# Designing a minibinder for ribosomal RNA large subunit methyltransferase H

The target is ribosomal RNA large subunit methyltransferase H from the Parcubacteria group.

Target sequence: MKTVYIRTIGRLPEPWQREAESMYSARLKPFTKLEIVELPEGQKGSAKPNAEATKKAEAASLLRGVRDDAVVVALDETGTEMNSVAFSKNLSEWSGRRPVIFLIGGSWGLHQDVKKRANVSLSFGIMTLPHGLARIVLLEQLYRACMIEAGKTYHK

Starting binder: DDDDDDEDDEERYRRAERFFERLLEIAARFFAEAPEGEYERAFRIFQKMREEIEEMFEEFLRRHF

Co-folded model of the target and the binder:
């Protein structure tokens, strides 16, 4: 059984998004020990928040407590795209003896500190996804990877 | 400008369109694989997901084309 963490900035604002996350988590339960940790948006209480300061505070929060031996996968639109087969293979290799931690930034994106720590930068495609969609797409890709590894067809 | 700029825009559009289609496929699979008893909830979520994907794609096109 794989151990997977998703550390993400902010919460899902829409009820339908929270329901989707719940349903994907249930589908993943037989295959993964999944933990989703929502972390606060940066610069709370700042009189004049800005993108760089917000991203830097969020990077510190995302990386706090992350072990040196963890495989860190940063969700980054400039990262490497993987089809479902490649993602399934990599997920299995990453999760062999180490936790896999997916990092999702807030509305300003990821600070360079996160990208420097990341072992992998993963892109889903050319368009920047809103936070809620990014989280849902990640969960779907995780589910497809588990189904591929189990030898099941995820077609239909 | 140059014809090269037009070709780069066309490739960016095609890449975005393919990604949009993949996102719609993800939404459809979410619904299609819903367990019995969750069908109506999954359909409602699918409709909302599709709406957000469509809005995102339209916004991308307005900002870039």
């Amino acid at each position: 059984m794989k151990t997977v963490y998703i550390r993400t900035i902010g919460r899902l604002p829409e009820p339908w998004q929270r329901e989707a996350e719940s349903m994907y988590s249930a589908r993943l339960k037989p295959f993964t020990k999944l933990e989703i940790v929502e972390l606060p948006e940066g610069q709370k209480g700042s009189a004049k928040p800005n993108a760089e300061a917000t991203k830097k505070a969020e990077a510190a929060s995302l990386l706090r407590g992350v072990r040196d031996d963890a495989v860190v996968v940063a969700l980054d639109e400039t990262g490497t795209e993987m089809n479902s087969v490649a993602f399934s293979k990599n997920l299995s290799e990453w999760s062999g003896r180490r936790p896999v931690i997916f990092l999702i930034g807030g509305s300003w994106g990821l600070h360079q500190d996160v990208k420097k720590r990341a072992n992998v930068s993963l892109s889903f495609g050319i368009m920047t996804l809103p936070h809620g969609l990014a989280r849902i797409v990640l969960l779907e890709q995780l589910y497809r990877a588990c189904m591929i590894e189990a030898g099941k067809t995820y077609h239909k | 400008d140059d014809d090269d700029d037009d070709e780069d825009d066309e490739e960016r559009y095609r890449r975005a369109e393919r990604f949009f289609e993949r996102l719609l496929e993800i939404a459809a699979r979410f619904f299609a694989e819903a367990p019995e008893g969750e069908y109506e909830r999954a359909f409602r979520i699918f409709q909302k997901m599709r709406e957000e994907i469509e809005e995102m794609f339209e916004e991308f096109l307005r900002r870039h084309f």

Every structure and binding effect here is a computed prediction, not a measurement.

## R29Q, E38Q, I53D and F60L

Is this design likely to gain or lose affinity?

Result: It is predicted to lose a great deal, so the starting binder remains the template. Binder R29 had formed a salt bridge with target E140, while E38, I53 and F60 touched target M23, L133 and M127, respectively. The variant has no reliable pose. Putting aspartate against a leucine could be costly, but no mutation is isolated.

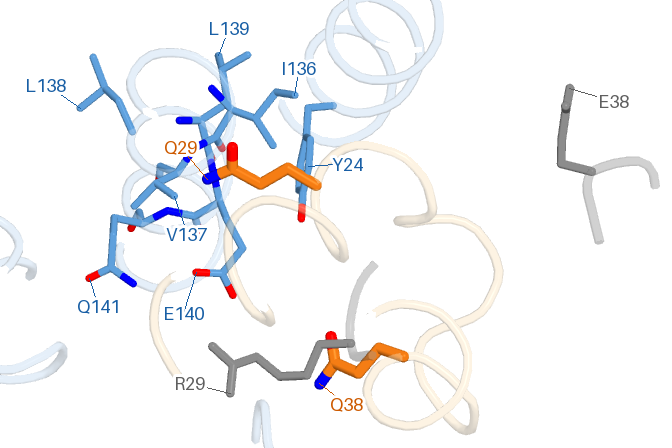
R29Q and E38Q near target Y24, V137 and E140, with old side chains gray, new ones orange and target residues blue. Each close-up shows one of several predicted models, with close polar atoms joined by dashes; the text follows the consensus of the predictions, so the two can differ.

## F19Q

What does F19Q do to the strength of the complex?

Result: It strengthens the modeled complex and enters the template. In the binder's first helix, F19 lay against the target loop at F124, G125, M127 and L129. Glutamine still touches G125 and M127, and adds hydrogen bonds to the backbone of F124, I126 and M127. Its amide probably satisfies polar groups that a phenyl ring cannot.

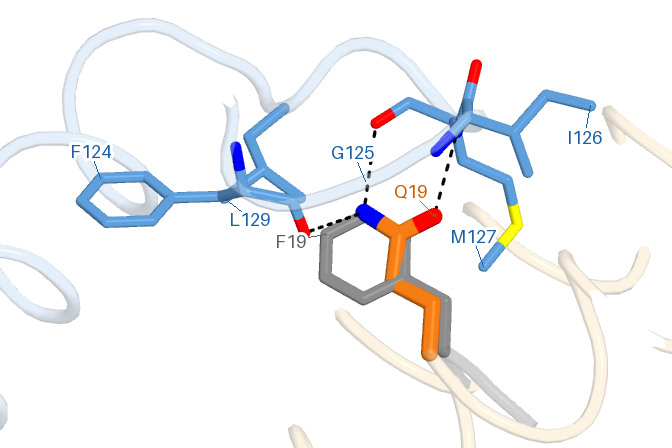
F19Q beside target F124, G125, I126, M127 and L129.

## I45R

Would I45R loosen the binder's grip?

Result: Yes, the predicted grip loosens, and I45 stays. This second-helix isoleucine covers target W16, E19 and A20. Arginine gains a salt bridge with E19 but leaves A20, while binder F30 loses target R27 and binder E38 loses target M23. Compact nonpolar packing seems worth more here than the charge pair.

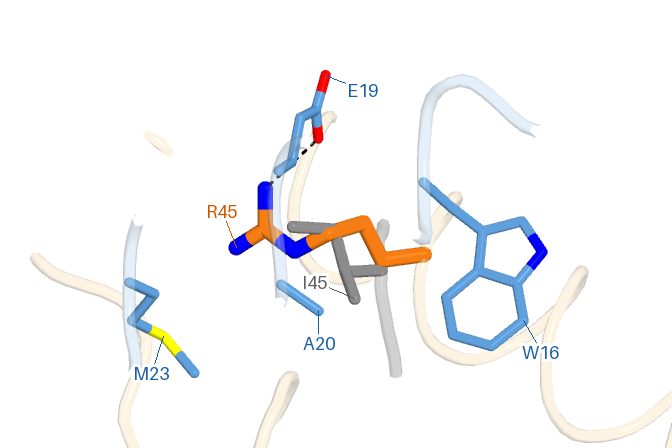
I45R with target W16, E19, A20 and M23.

## R29K

Does the R29K design lose affinity?

Result: No, predicted affinity is preserved, and the template is unchanged. Both side chains hold a positive charge near target R144 from the first helix. Lysine adds contact with target Y154, to no evident benefit.

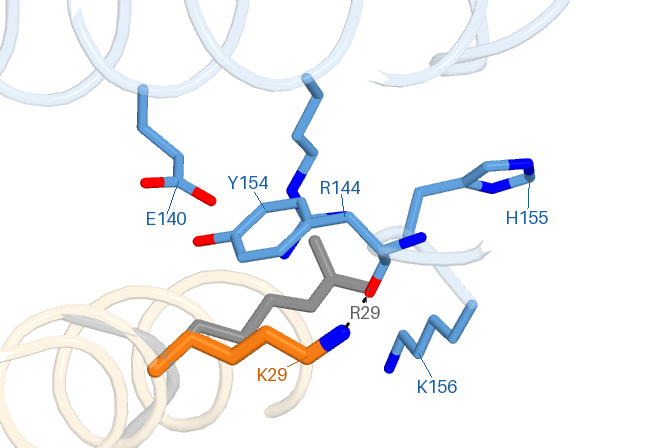
R29K near target E140, R144 and Y154.

## E33Q

Does E33Q improve binding?

Result: No, it is computed to be roughly neutral and is not kept. Glutamine still touches target Y154 but gives up glutamate's hydrogen bond to it and a salt bridge with target R144. Binder R29 gains a hydrogen bond to the Y154 backbone, perhaps compensating.

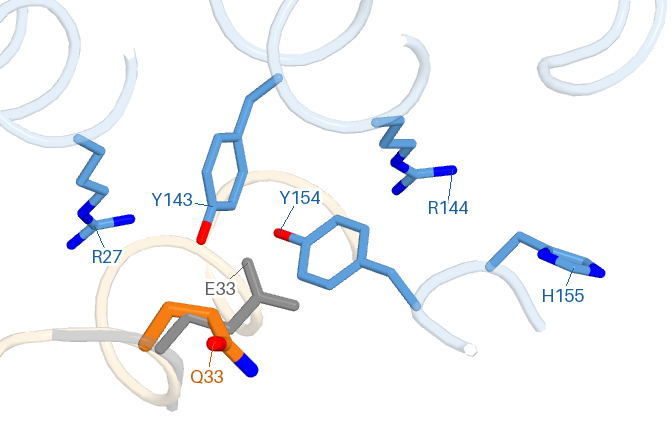
E33Q near target R27, R144 and Y154.

## I26M, R41K, E52L and M56V

Can you tell whether this design gains or loses affinity against the template?

Result: It gains predicted affinity and becomes the template. In the first helix, M26 adds target I136 to the contacts with V137 and E140. In the second, L52 trades a hydrogen bond with target Q17 for packing against P130 and L133, keeping W16. V56 holds target M127 and P130 but loses L129, and K41 gives up a salt bridge with target E19. Elsewhere, binder R22 pairs with target E81.

Better nonpolar coverage may explain the gain, but no single mutation can take the credit.

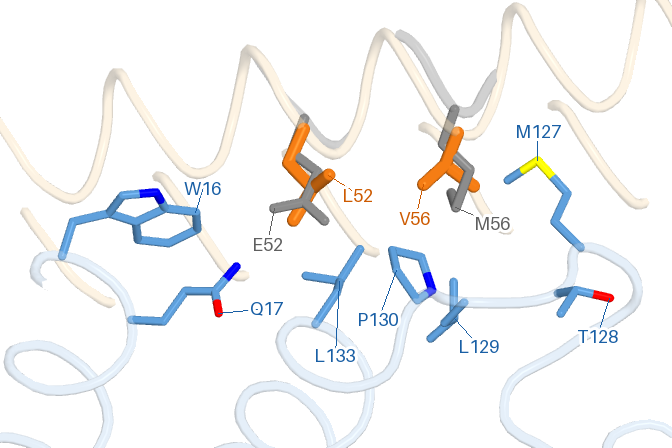
M56V and E52L among target W16, Q17, M127, P130 and L133.

## E38L

Is E38L likely to raise or lower affinity?

Result: Neither; predicted affinity holds, and E38 stays. From the binder's loop, both glutamate and leucine rest against target M23, so the negative charge appears dispensable.

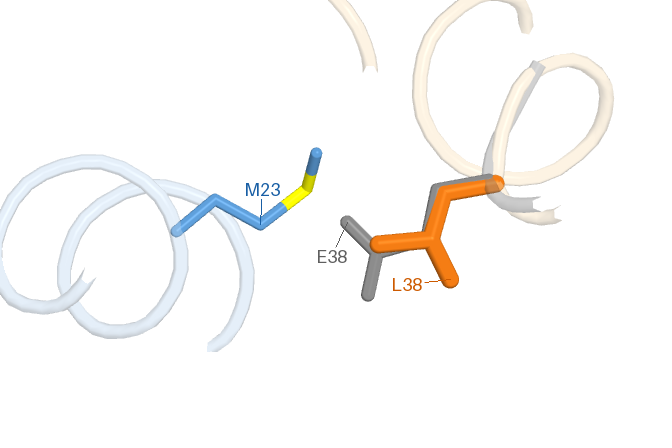
E38L beside target M23.

## M26E, F30V, K48H and F60V

What do these mutations do to the complex?

Result: They greatly weaken it in the model and are dropped. Binder E26 gains a hydrogen bond to target Q141 but abandons I136 and V137, and sits against the like-charged E140. V30 no longer packs against target A20 or R27, V60 loses target I126, and H48 keeps target W16. Reduced nonpolar coverage is a plausible shared cause.

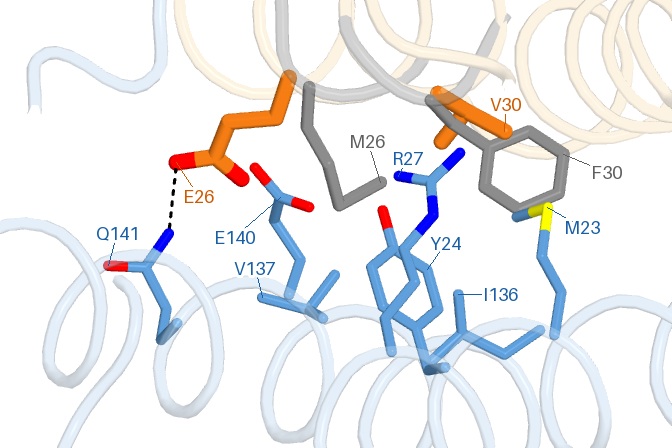
F30V and M26E near target M23, Y24, R27, I136, V137 and E140.

## E33A, P35L, E38A and L52F

If this design were made, would it lose grip?

Result: Yes, its grip is expected to loosen sharply, so the template stands. In that template, binder E33 pairs with target R27, P35 and E38 adjoin target M23, and L52 fits against target W16, P130 and L133. An altered binder loop or crowding by phenylalanine might matter, but with no dependable pose the cause stays open.

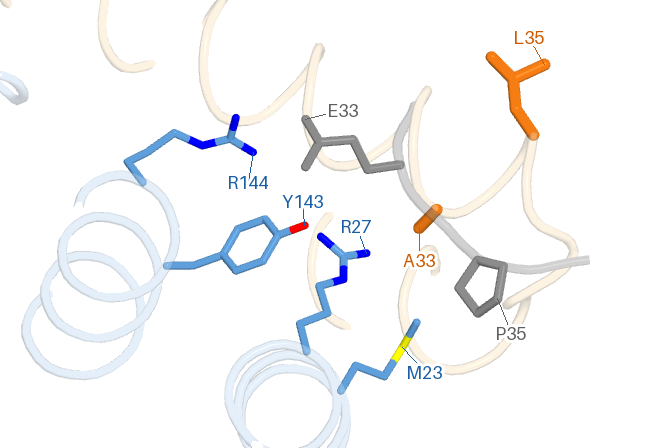
P35L and E33A near target M23, R27, Y143 and R144.

## E17K

Does E17K cost affinity?

Result: No, computed affinity is preserved, and the mutation is not adopted. Neither side chain at this first-helix position steadily contacts the target, which probably explains why reversing the charge matters little.

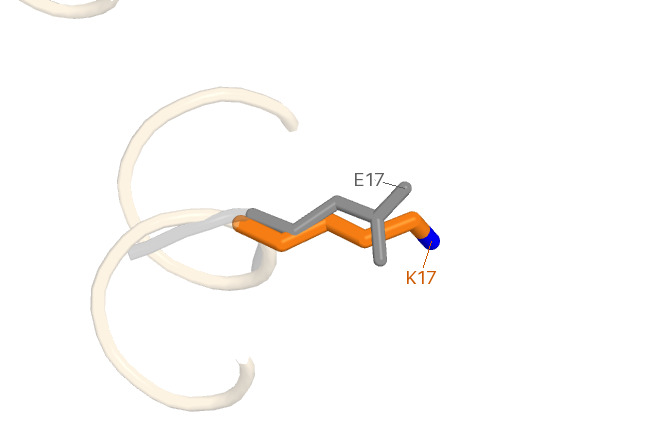
E17K, with no target residue close enough to draw.

## K48L

Does K48L improve binding?

Result: No, the prediction is about even, and K48 stays. Leucine lies against target W16 as lysine did, suggesting that lysine's hydrocarbon stem already serves. Nearby, binder M49 gains target I136 while binder L52 loses target P130.

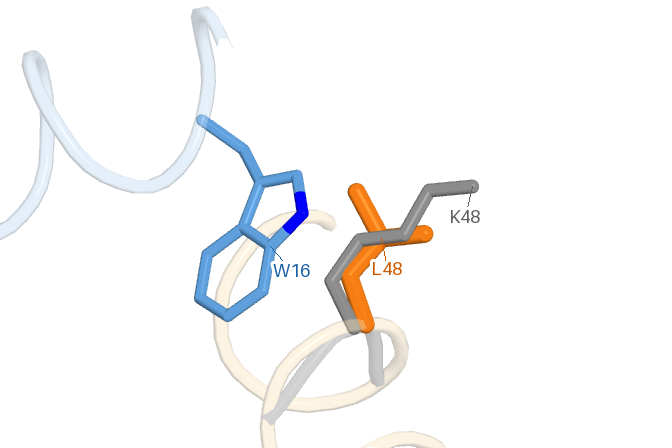
K48L beside target W16.

## E40A

Would you say E40A gains or loses affinity?

Result: Neither, according to the model, and the template is unchanged. Glutamate and alanine both lack steady target contacts at this second-helix position, so trimming the side chain removes nothing from the interface.

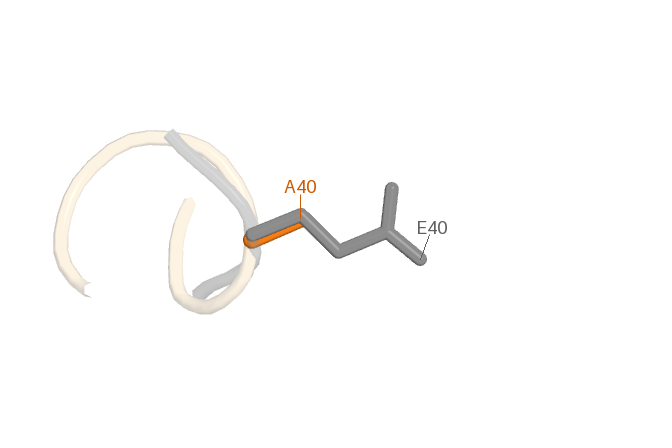
E40A, with no target residue close enough to draw.

## R12I

Is affinity likely to rise or fall with R12I?

Result: It is predicted to hold, and R12 stays. Early in the first helix, either side chain touches target I126, apparently through carbon atoms that both can supply.

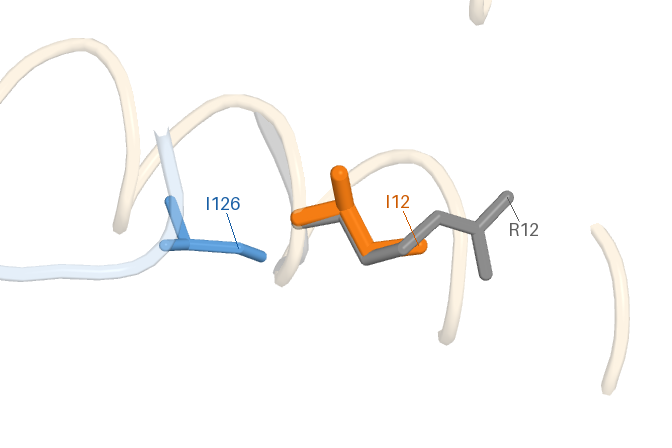
R12I beside target I126.

## E10R, E38D, K41E and E59R

What do these mutations do to the strength of the complex?

Result: They weaken the predicted complex severely, and none is kept. Binder positions 10 and 59 have no steady contacts before or after. The shorter D38 loses target M23, and E41 loses lysine's faint contact with target E19 and M23. Binder I45 and L52 also lose target W16 and P130, respectively. Repulsion from E19 might contribute, but these contacts do not fully explain so large a drop.

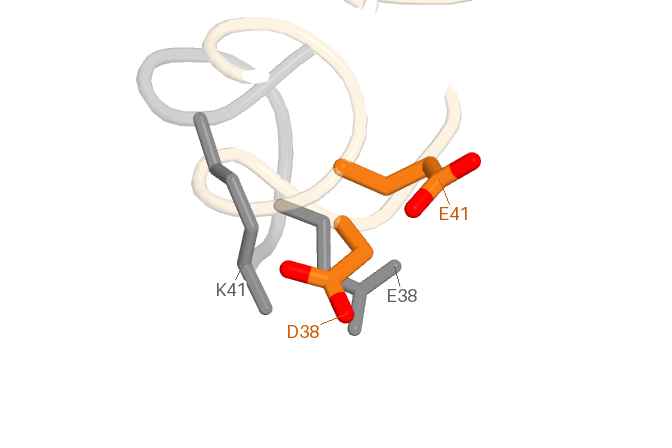
Close-up of E38D and K41E.

## F20P, R22S, I53N and F60E

Would this design lose its grip?

Result: Yes, the expected grip is far looser, with no trustworthy pose, and the template stands. Proline may disrupt the first helix, and serine cannot keep R22's salt bridge with target E81. N53 and E60 replace nonpolar side chains that covered target L133, I126 and M127. Any of these could contribute.

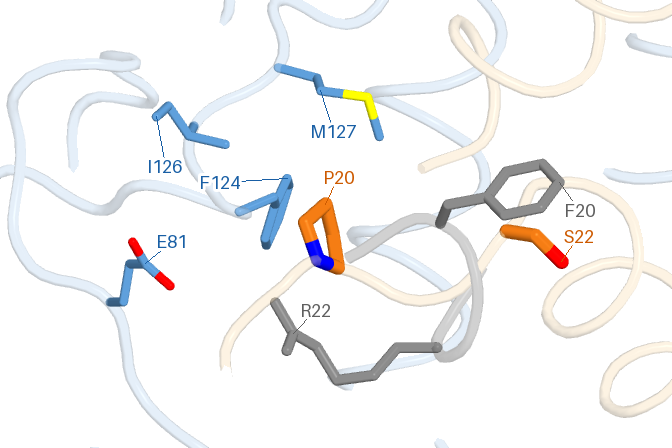
R22S and F20P near target E81, F124, I126 and M127.

## F30M, K41R, I45K and V56Q

Does this design lose affinity?

Result: Yes, predicted affinity falls, and the mutations are dropped. Binder M30 keeps target Y24 and gains I136, but loses A20, M23 and R27. R41 and K45 both form salt bridges with target E19, while K45 leaves target A20 and Q56 leaves target M127. As with I45R, new charge pairs seem not to repay lost packing, though the blame cannot be divided.

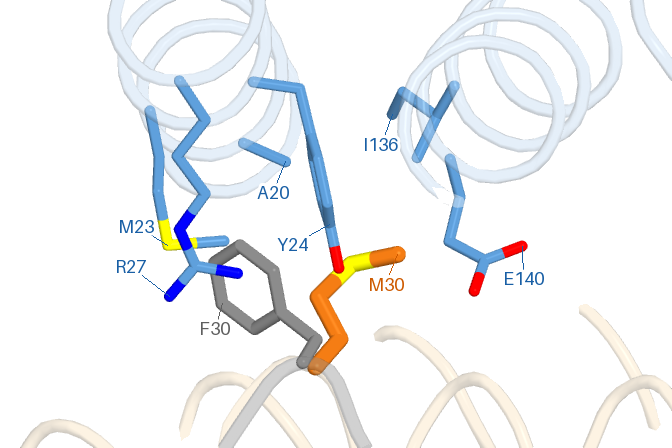
F30M among target A20, M23, Y24, R27, I136 and E140.

## E38R

Does E38R improve binding?

Result: No, it makes modeled binding much worse, and E38 stays. Glutamate rested against target M23, whereas the arginine design has no reliable pose. Since leucine is tolerated, losing the negative charge is an unlikely cause. Arginine's positive charge or length may be responsible, but the contacts cannot tell us.

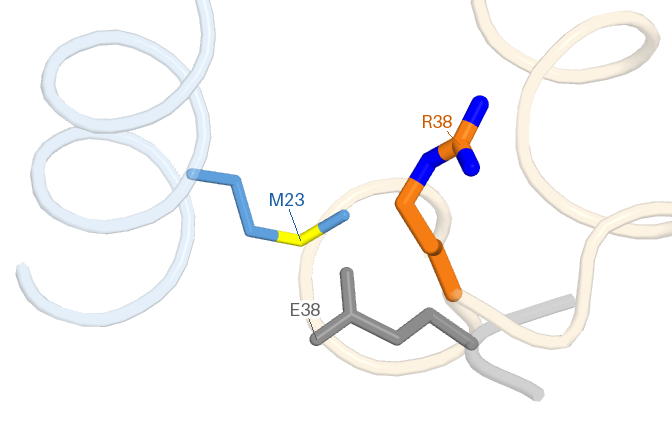
E38R beside target M23.

## What this target wants from a binder

The best design carries F19Q, I26M, R41K, E52L and M56V. It is predicted to bind better than the start, with a confidently modeled interface.

Final binder: DDDDDDEDDEERYRRAERQFERLLEMAARFFAEAPEGEYEKAFRIFQKMRELIEEVFEEFLRRHF

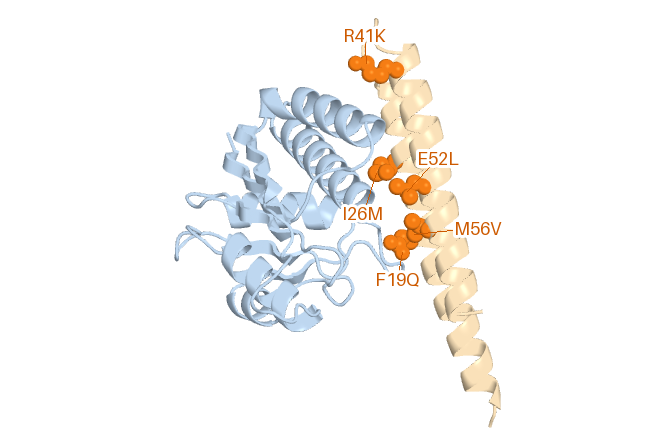
The final complex, with the target pale blue, the binder pale orange and side chains that differ from the start as orange spheres.

The predictions favor glutamine at binder position 19, hydrogen bonding to the target backbone at F124, I126 and M127. Around it they favor broad nonpolar packing: M26 against target I136 and V137, F30 against target A20, M23 and Y24, I45 against target W16 and A20, L52 and I53 against target L133, and V56, F57 and F60 against target M127. Apart from I45, support for these comes from contacts and grouped mutations.

Salt bridges complete the modeled interface, from binder R15 and R22 to target E81, R29 to target E140, E33 to target R27, and R44 to target E19. Binder positions 12, 17, 29, 33, 40 and 48 each tolerate the single substitution tried, and 38 accepts leucine.

The predictions argue against arginine at binder positions 38 and 45 and, less directly, against shrinking the nonpolar side chains at 30 and 60, placing polar ones at 26, 53, 56 or 60, or putting proline inside the first helix.